Editing a minibinder against a VapC toxin

An aspartate, side by side with a second one in a surface loop, puts a patch of negative charge at one edge of this binding site. The target is a VapC family toxin from a type II toxin-antitoxin system of Actinomycetes, and the binder is a helical protein of 66 residues. All structures here are models, and all effects on binding are computed from them rather than measured.

Target sequence: MIYLDTSAVVKLLRRETETDALVKHLDAHPDHNLLTSALTTVEATRALTAIGAADVAARAIRRSDHIEIGDSTIPAVSVTATVLDLARTVPPAVLRSLDAIHLATALLAGDDLHHLITYDKRMIAAAEAVGLRTSTPS

Starting binder: MTPEERKELARRLEPELINQALEFAAKLKASGGEELEEFRKEFRKVLASGDPEVYAAFIEYIRREA

On binder helix 1, Arg11 hydrogen-bonds to the backbone of target Asp71, Glu14 to target Asn33, Asn19 to target Ser78, and Glu23 to target Thr80 and Thr82. Between them, Pro15, Ile18 and Leu22 cover a largely nonpolar surface that includes target Leu35, Pro75, Val77, Leu108 and Ala109. On helix 2, Arg40 and Arg44 form salt bridges with the target's loop aspartates, Asp111 and Asp112 respectively, while Phe43 and Leu47 rest on target Met1. Each mutant is built on and compared with the best design so far, called the reference.

Glu65→Leu, in helix 3, ranks lower than the starting design. Neither side chain holds a contact with the target. Binder Leu47 loses its packing against target Met1, but the contacts do not show how the edit would cause this.

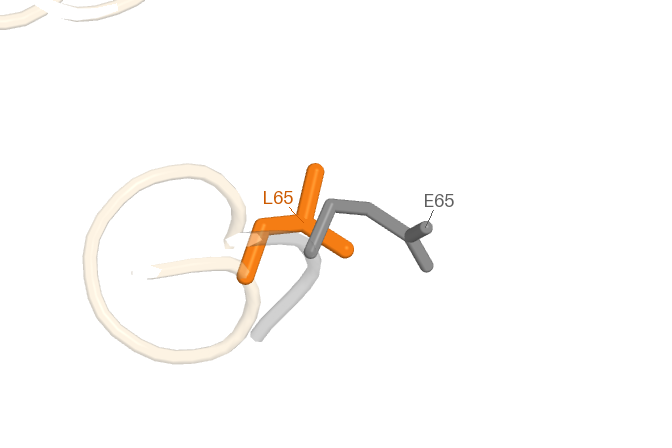
Glu65→Leu is shown with the old side chain gray and the new one orange; target residues, blue in the close-ups, are here too distant to draw. Throughout, dashed lines are the polar contacts of just the one model drawn; the text counts only contacts that most of the models share.

Glu14→Asp + Leu22→Val + Glu23→Pro + Arg40→Phe is strongly disfavored by the calculation, which finds no reliable placement for the binder. Two contacting side chains are shortened, proline enters helix 1, and the charge paired with target Asp111 disappears. Any of these could be responsible.

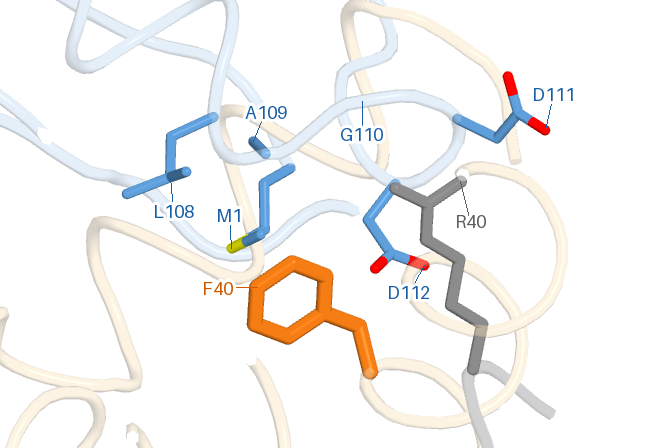
Arg40→Phe is overlaid on the reference pose near target Asp111 and Asp112.

With Arg44→Thr alone, predicted affinity is far lower. Arginine reaches target Asp112 to make a salt bridge, which short, neutral threonine cannot do, and the model no longer settles on a binding mode.

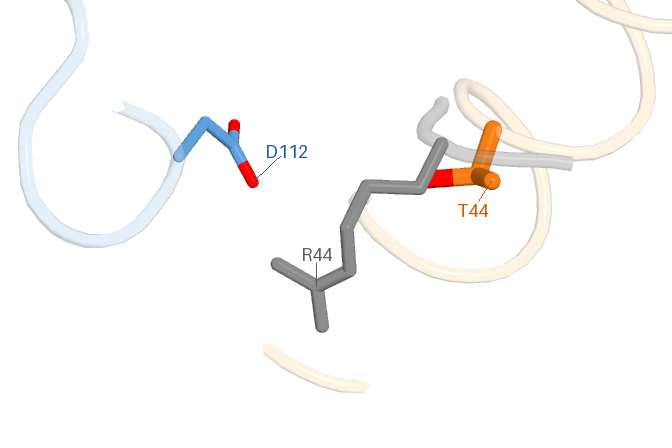
Arg44→Thr is shown beside target Asp112.

Arg44→Leu also makes the modelled interaction much weaker and leaves the pose uncertain. Leucine suits a helix better than threonine does, so the shared problem is probably the loss of charge and reach opposite target Asp112.

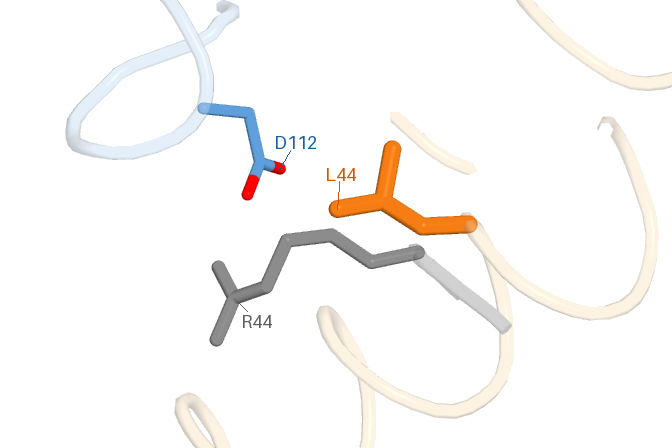
Arg44→Leu is shown beside target Asp112.

Glu14→Asp + Glu23→Asp + Glu37→Arg + Arg40→Ile ranks far lower, with no dependable pose. Reversing the charge at position 37 in helix 2 might relieve repulsion from target Asp111. However, the mutant also gives up Arg40's bridge to that residue and shortens two hydrogen-bonding side chains, so any benefit is hidden.

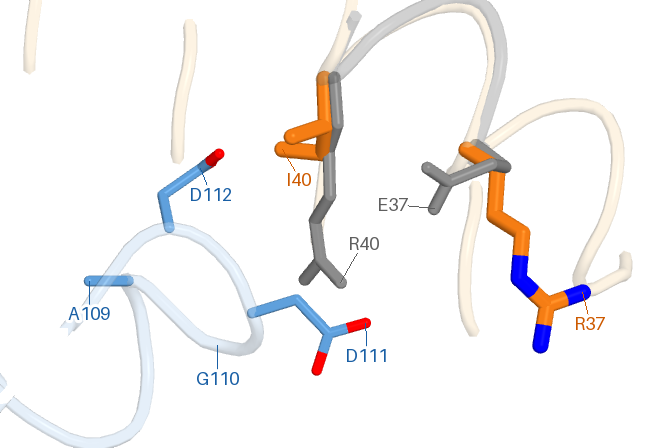
Arg40→Ile + Glu37→Arg is overlaid on the reference pose near target Asp111 and Asp112.

With Leu9→Glu + Arg11→Lys + Glu14→Leu + Ala25→Met, all in helix 1, the modelled interface improves, and this mutant becomes the reference. Lys11 keeps the hydrogen bond to target Asp71 but not the packing on target Thr73. Leu14 gives up the bond to target Asn33 and stays against target Pro75, whose nonpolar ring plausibly suits leucine better than glutamate. Met25 grazes target Ala109 and Asp112, while position 9 has no lasting contact before or after.

Neighboring contacts shift too. Binder Asn19 gains a hydrogen bond to the backbone of target Ala76, Leu22 reaches target Leu35, Pro15 trades target Pro75 for His66, and Ile18 leaves target Leu35 and Val77. No single edit can be credited with the gain.

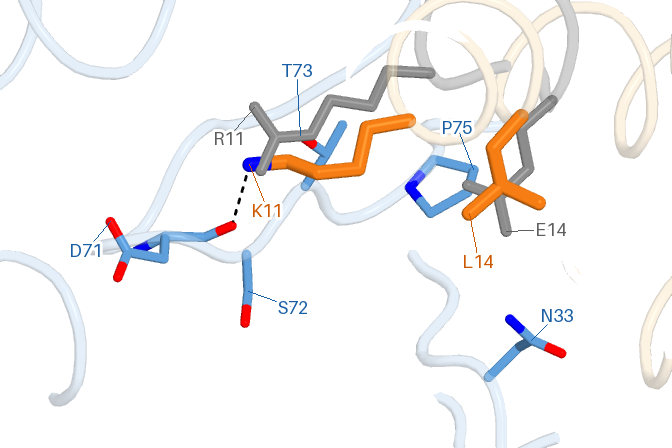
Arg11→Lys + Glu14→Leu is shown with target Asn33, Asp71, Thr73 and Pro75.

Asn19→Gln gives far lower predicted affinity than the new reference. Asparagine bonds to the backbone of target Ala76 and to both backbone and side chain of target Ser78. Glutamine carries the same amide one carbon farther out, but with no trustworthy pose it is unclear whether that length is the cause.

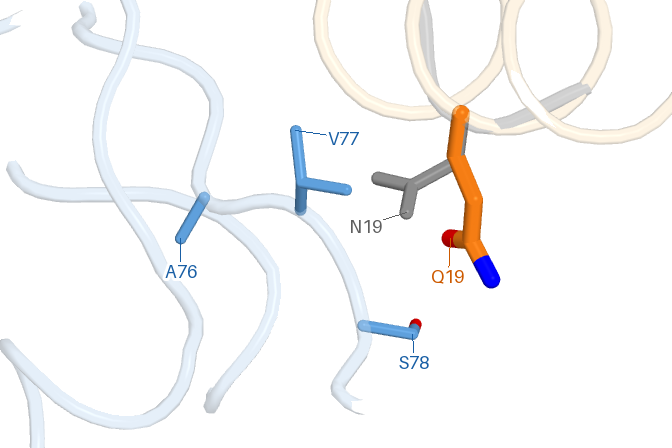
Asn19→Gln is overlaid on the reference pose beside target Ala76, Val77 and Ser78.

Under Arg40→Tyr, the modelled interface deteriorates sharply. In the reference, Arg40 bridges both target Asp111 and Asp112. A neutral aromatic ring cannot offset their charge, which likely explains why no convincing complex emerges.

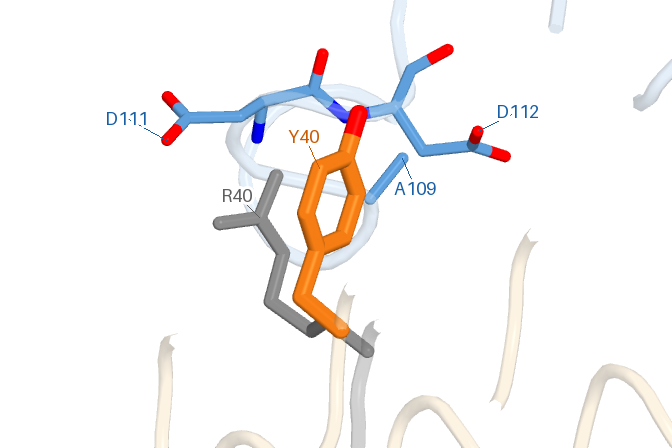
Arg40→Tyr is shown with target Ala109, Asp111 and Asp112.

The calculation strongly disfavors Lys11→Arg + Leu14→Ala + Asn19→Tyr + Phe43→Arg and cannot place it reliably. Arg11 merely restores the starting residue. Likelier causes are the smaller surface offered to target Pro75, a bulky ring replacing the amide at target Ser78, and a charge replacing the ring on target Met1.

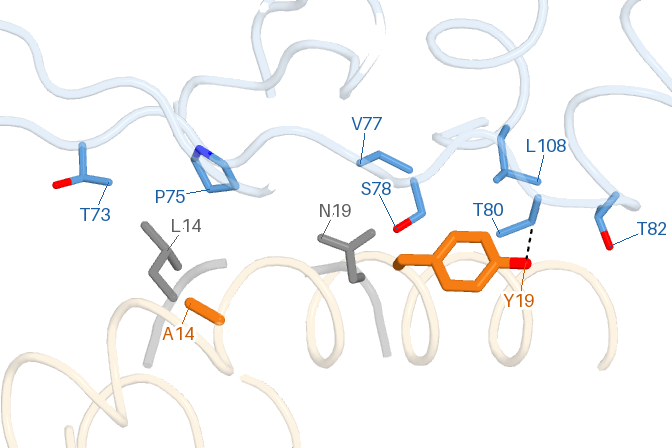
Asn19→Tyr + Leu14→Ala is shown with target Pro75, Val77 and Ser78.

Pro15→Arg ranks far lower. The compact proline ring sits against target Asp65 and His66. Arginine might seem a natural partner for the aspartate, yet the pose becomes uncertain, perhaps because so long a side chain fits poorly here.

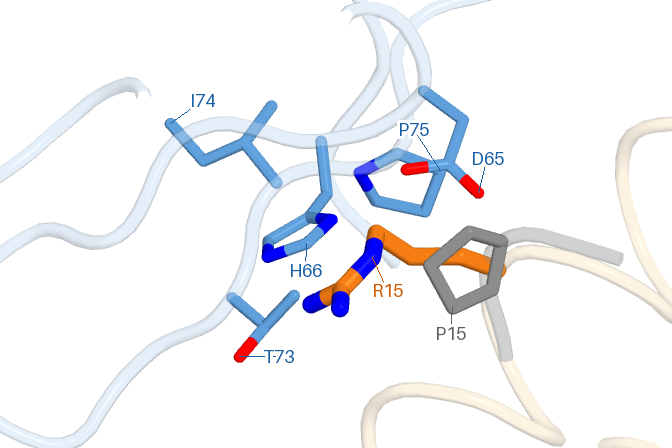
Pro15→Arg is overlaid on the reference pose near target Asp65, His66 and Pro75.

For Lys11→Asn + Pro15→Asn + Ile18→Tyr + Arg44→Lys, the modelled interaction gets weaker. There are new contacts: Asn15 hydrogen-bonds to the backbone of target Asp65 and Ala76, and Tyr18 extends beyond target Pro75 to Met1 and Leu35. But Asn11 exchanges the bond to target Asp71 for packing on His66, and Lys44, though positive, does not hold the bridge to target Asp112. Binder Asn19 and Glu23 also lose their bonds to target Ala76 and Thr80, respectively. The losses apparently outweigh the gains.

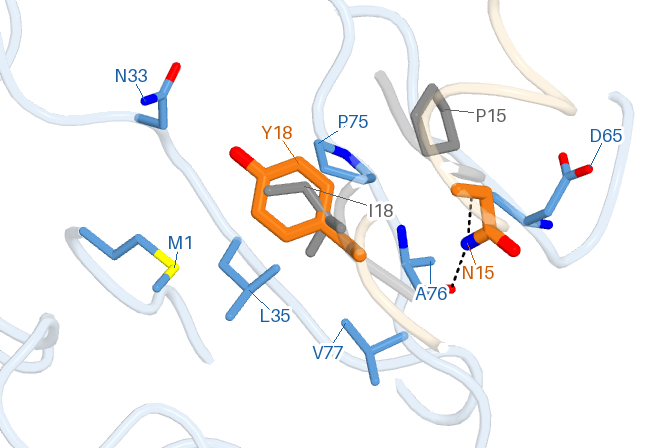
Ile18→Tyr + Pro15→Asn is shown with target Met1, Leu35, Asp65, Pro75 and Ala76.

Predicted affinity is much lower for Asn19→Val + Leu22→Phe + Ala26→Ser + Arg40→His, which has no well-defined pose. Valine lacks the hydrogen-bonding amide, and mostly neutral histidine is a poor match for the aspartates. Phenylalanine may crowd target Leu108 and Ala109, while serine adds polarity where Ala26 of helix 1 brushes target Thr82 and Leu108. These effects cannot be separated.

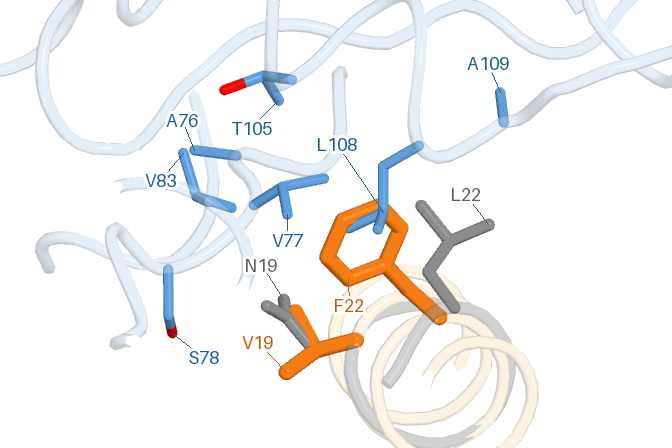
Leu22→Phe + Asn19→Val is overlaid on the reference pose near target Val77, Ser78, Leu108 and Ala109.

Val54→Arg, in helix 3, is favored by the calculation and is carried into the reference. Neither residue steadily touches the target, so contacts do not explain the gain. Added positive charge might complement the acidic target from a distance, but that is conjecture.

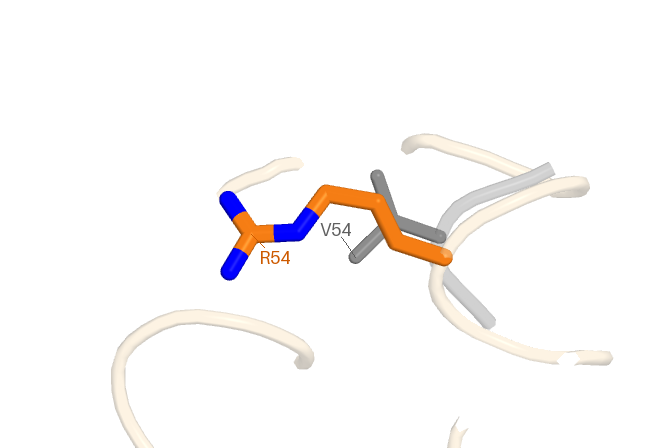
Val54→Arg is shown with no target residue near enough to draw.

With Asn19→Gln + Arg40→Glu + Arg44→Tyr + Leu47→His, the modelled interface deteriorates greatly and the binder's position is unresolved. Leu47 only skims target Asn33 in the reference. Removing both arginines and facing the target aspartates with a glutamate seems the more serious change, although it is not isolated.

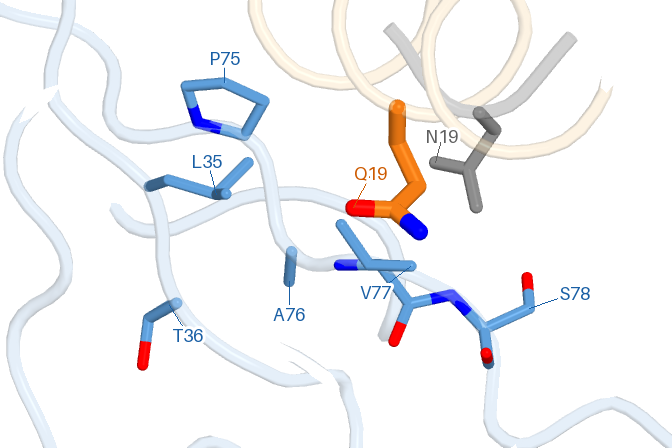
Asn19→Gln is overlaid on the reference pose near target Leu35, Ala76, Val77 and Ser78.

Asn19→Gly + Glu23→Asp + Arg44→Phe + Leu47→His likewise ranks far lower and yields no credible pose. Glycine removes the amide and may loosen helix 1, aspartate may fall short of the target threonines, and phenylalanine cannot form a salt bridge with target Asp112.

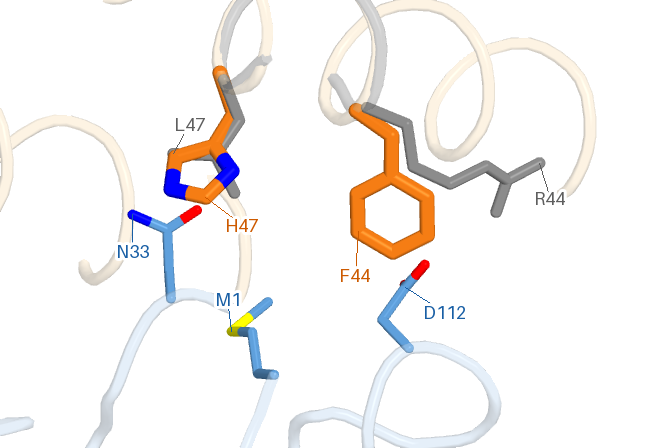
Arg44→Phe + Leu47→His is overlaid on the reference pose near target Met1, Asn33 and Asp112.

Asn19→Gln, now made alone on the reference carrying Arg54, leaves predicted affinity about the same and is not kept. Glutamine retains the bonds to target Ser78 and the packing on Val77 but loses the bond to Ala76, while binder Glu23 gains packing on target Thr80. Glutamine can therefore fit in the model. The contacts do not explain its much poorer result earlier, which should be read cautiously.

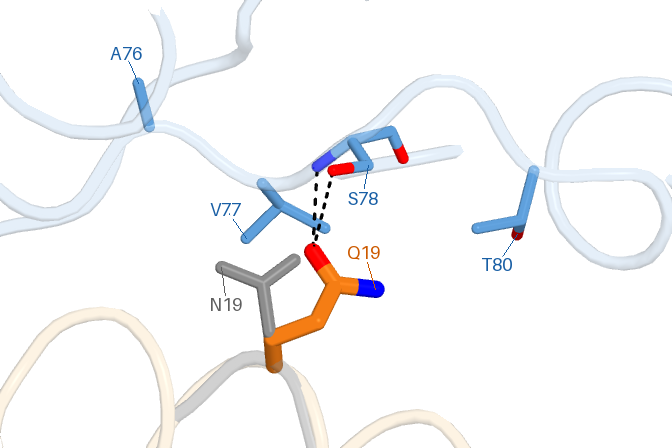
Asn19→Gln is shown with target Ala76, Val77, Ser78 and Thr80.

Glu4→Ala ranks about level with the reference, which stays unchanged. This position, early in helix 1, has no lasting target contact with either side chain.

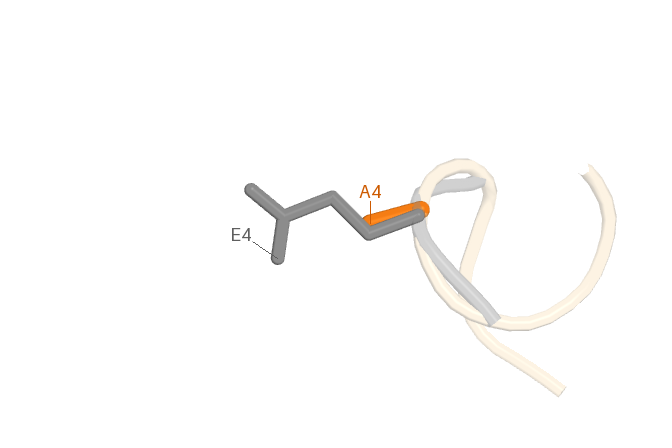
Glu4→Ala is shown with no target residue near enough to draw.

Ile18→Val + Lys29→Tyr + Phe43→Ser + Leu47→Lys makes the modelled interaction far weaker, with no secure placement. Lys29 in helix 1 and Leu47 have little or no target contact to lose. Valine and serine, however, shrink the nonpolar cover over target Pro75 and Met1, a plausible but unproven cause.

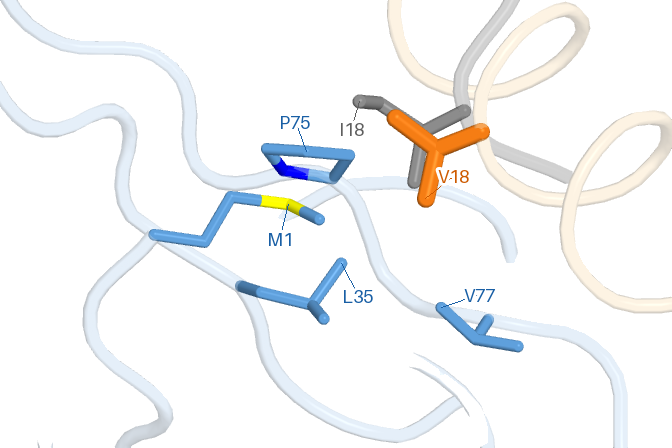
Ile18→Val is shown with target Met1, Leu35, Pro75 and Val77.

The best design overall carries Leu9→Glu + Arg11→Lys + Glu14→Leu + Ala25→Met + Val54→Arg. It ranks far higher than the start, and its interface is predicted with confidence.

Final binder: MTPEERKEEAKRLLPELINQALEFMAKLKASGGEELEEFRKEFRKVLASGDPERYAAFIEYIRREA

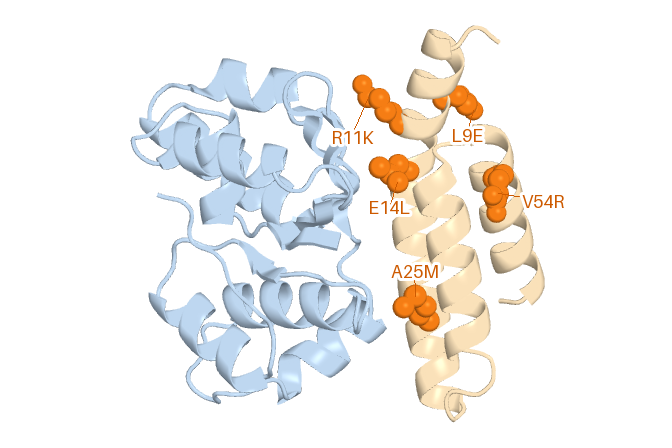
The final complex is shown with the target pale blue, the binder pale orange and the side chains that differ from the start as orange spheres.

Against this target, the predictions most clearly favor arginines at binder positions 40 and 44, facing target Asp111 and Asp112, and they prefer compact proline to arginine at 15. The favored interface also has an amide at 19 for target Ser78, with asparagine more dependable than glutamine. Less firmly, because they were changed only in combination, it uses lysine at 11 for the backbone of target Asp71, glutamate at 23 for target Thr80 and Thr82, and nonpolar side chains at 14, 18, 22 and 43 over target Pro75, Leu35, Leu108, Ala109 and Met1. Away from the contact surface, arginine is favored at 54. The predictions argue against neutral or acidic residues opposite the aspartate pair, and suggest caution with lysine at 44, with smaller nonpolar side chains, and with new contacts that come at the cost of existing ones.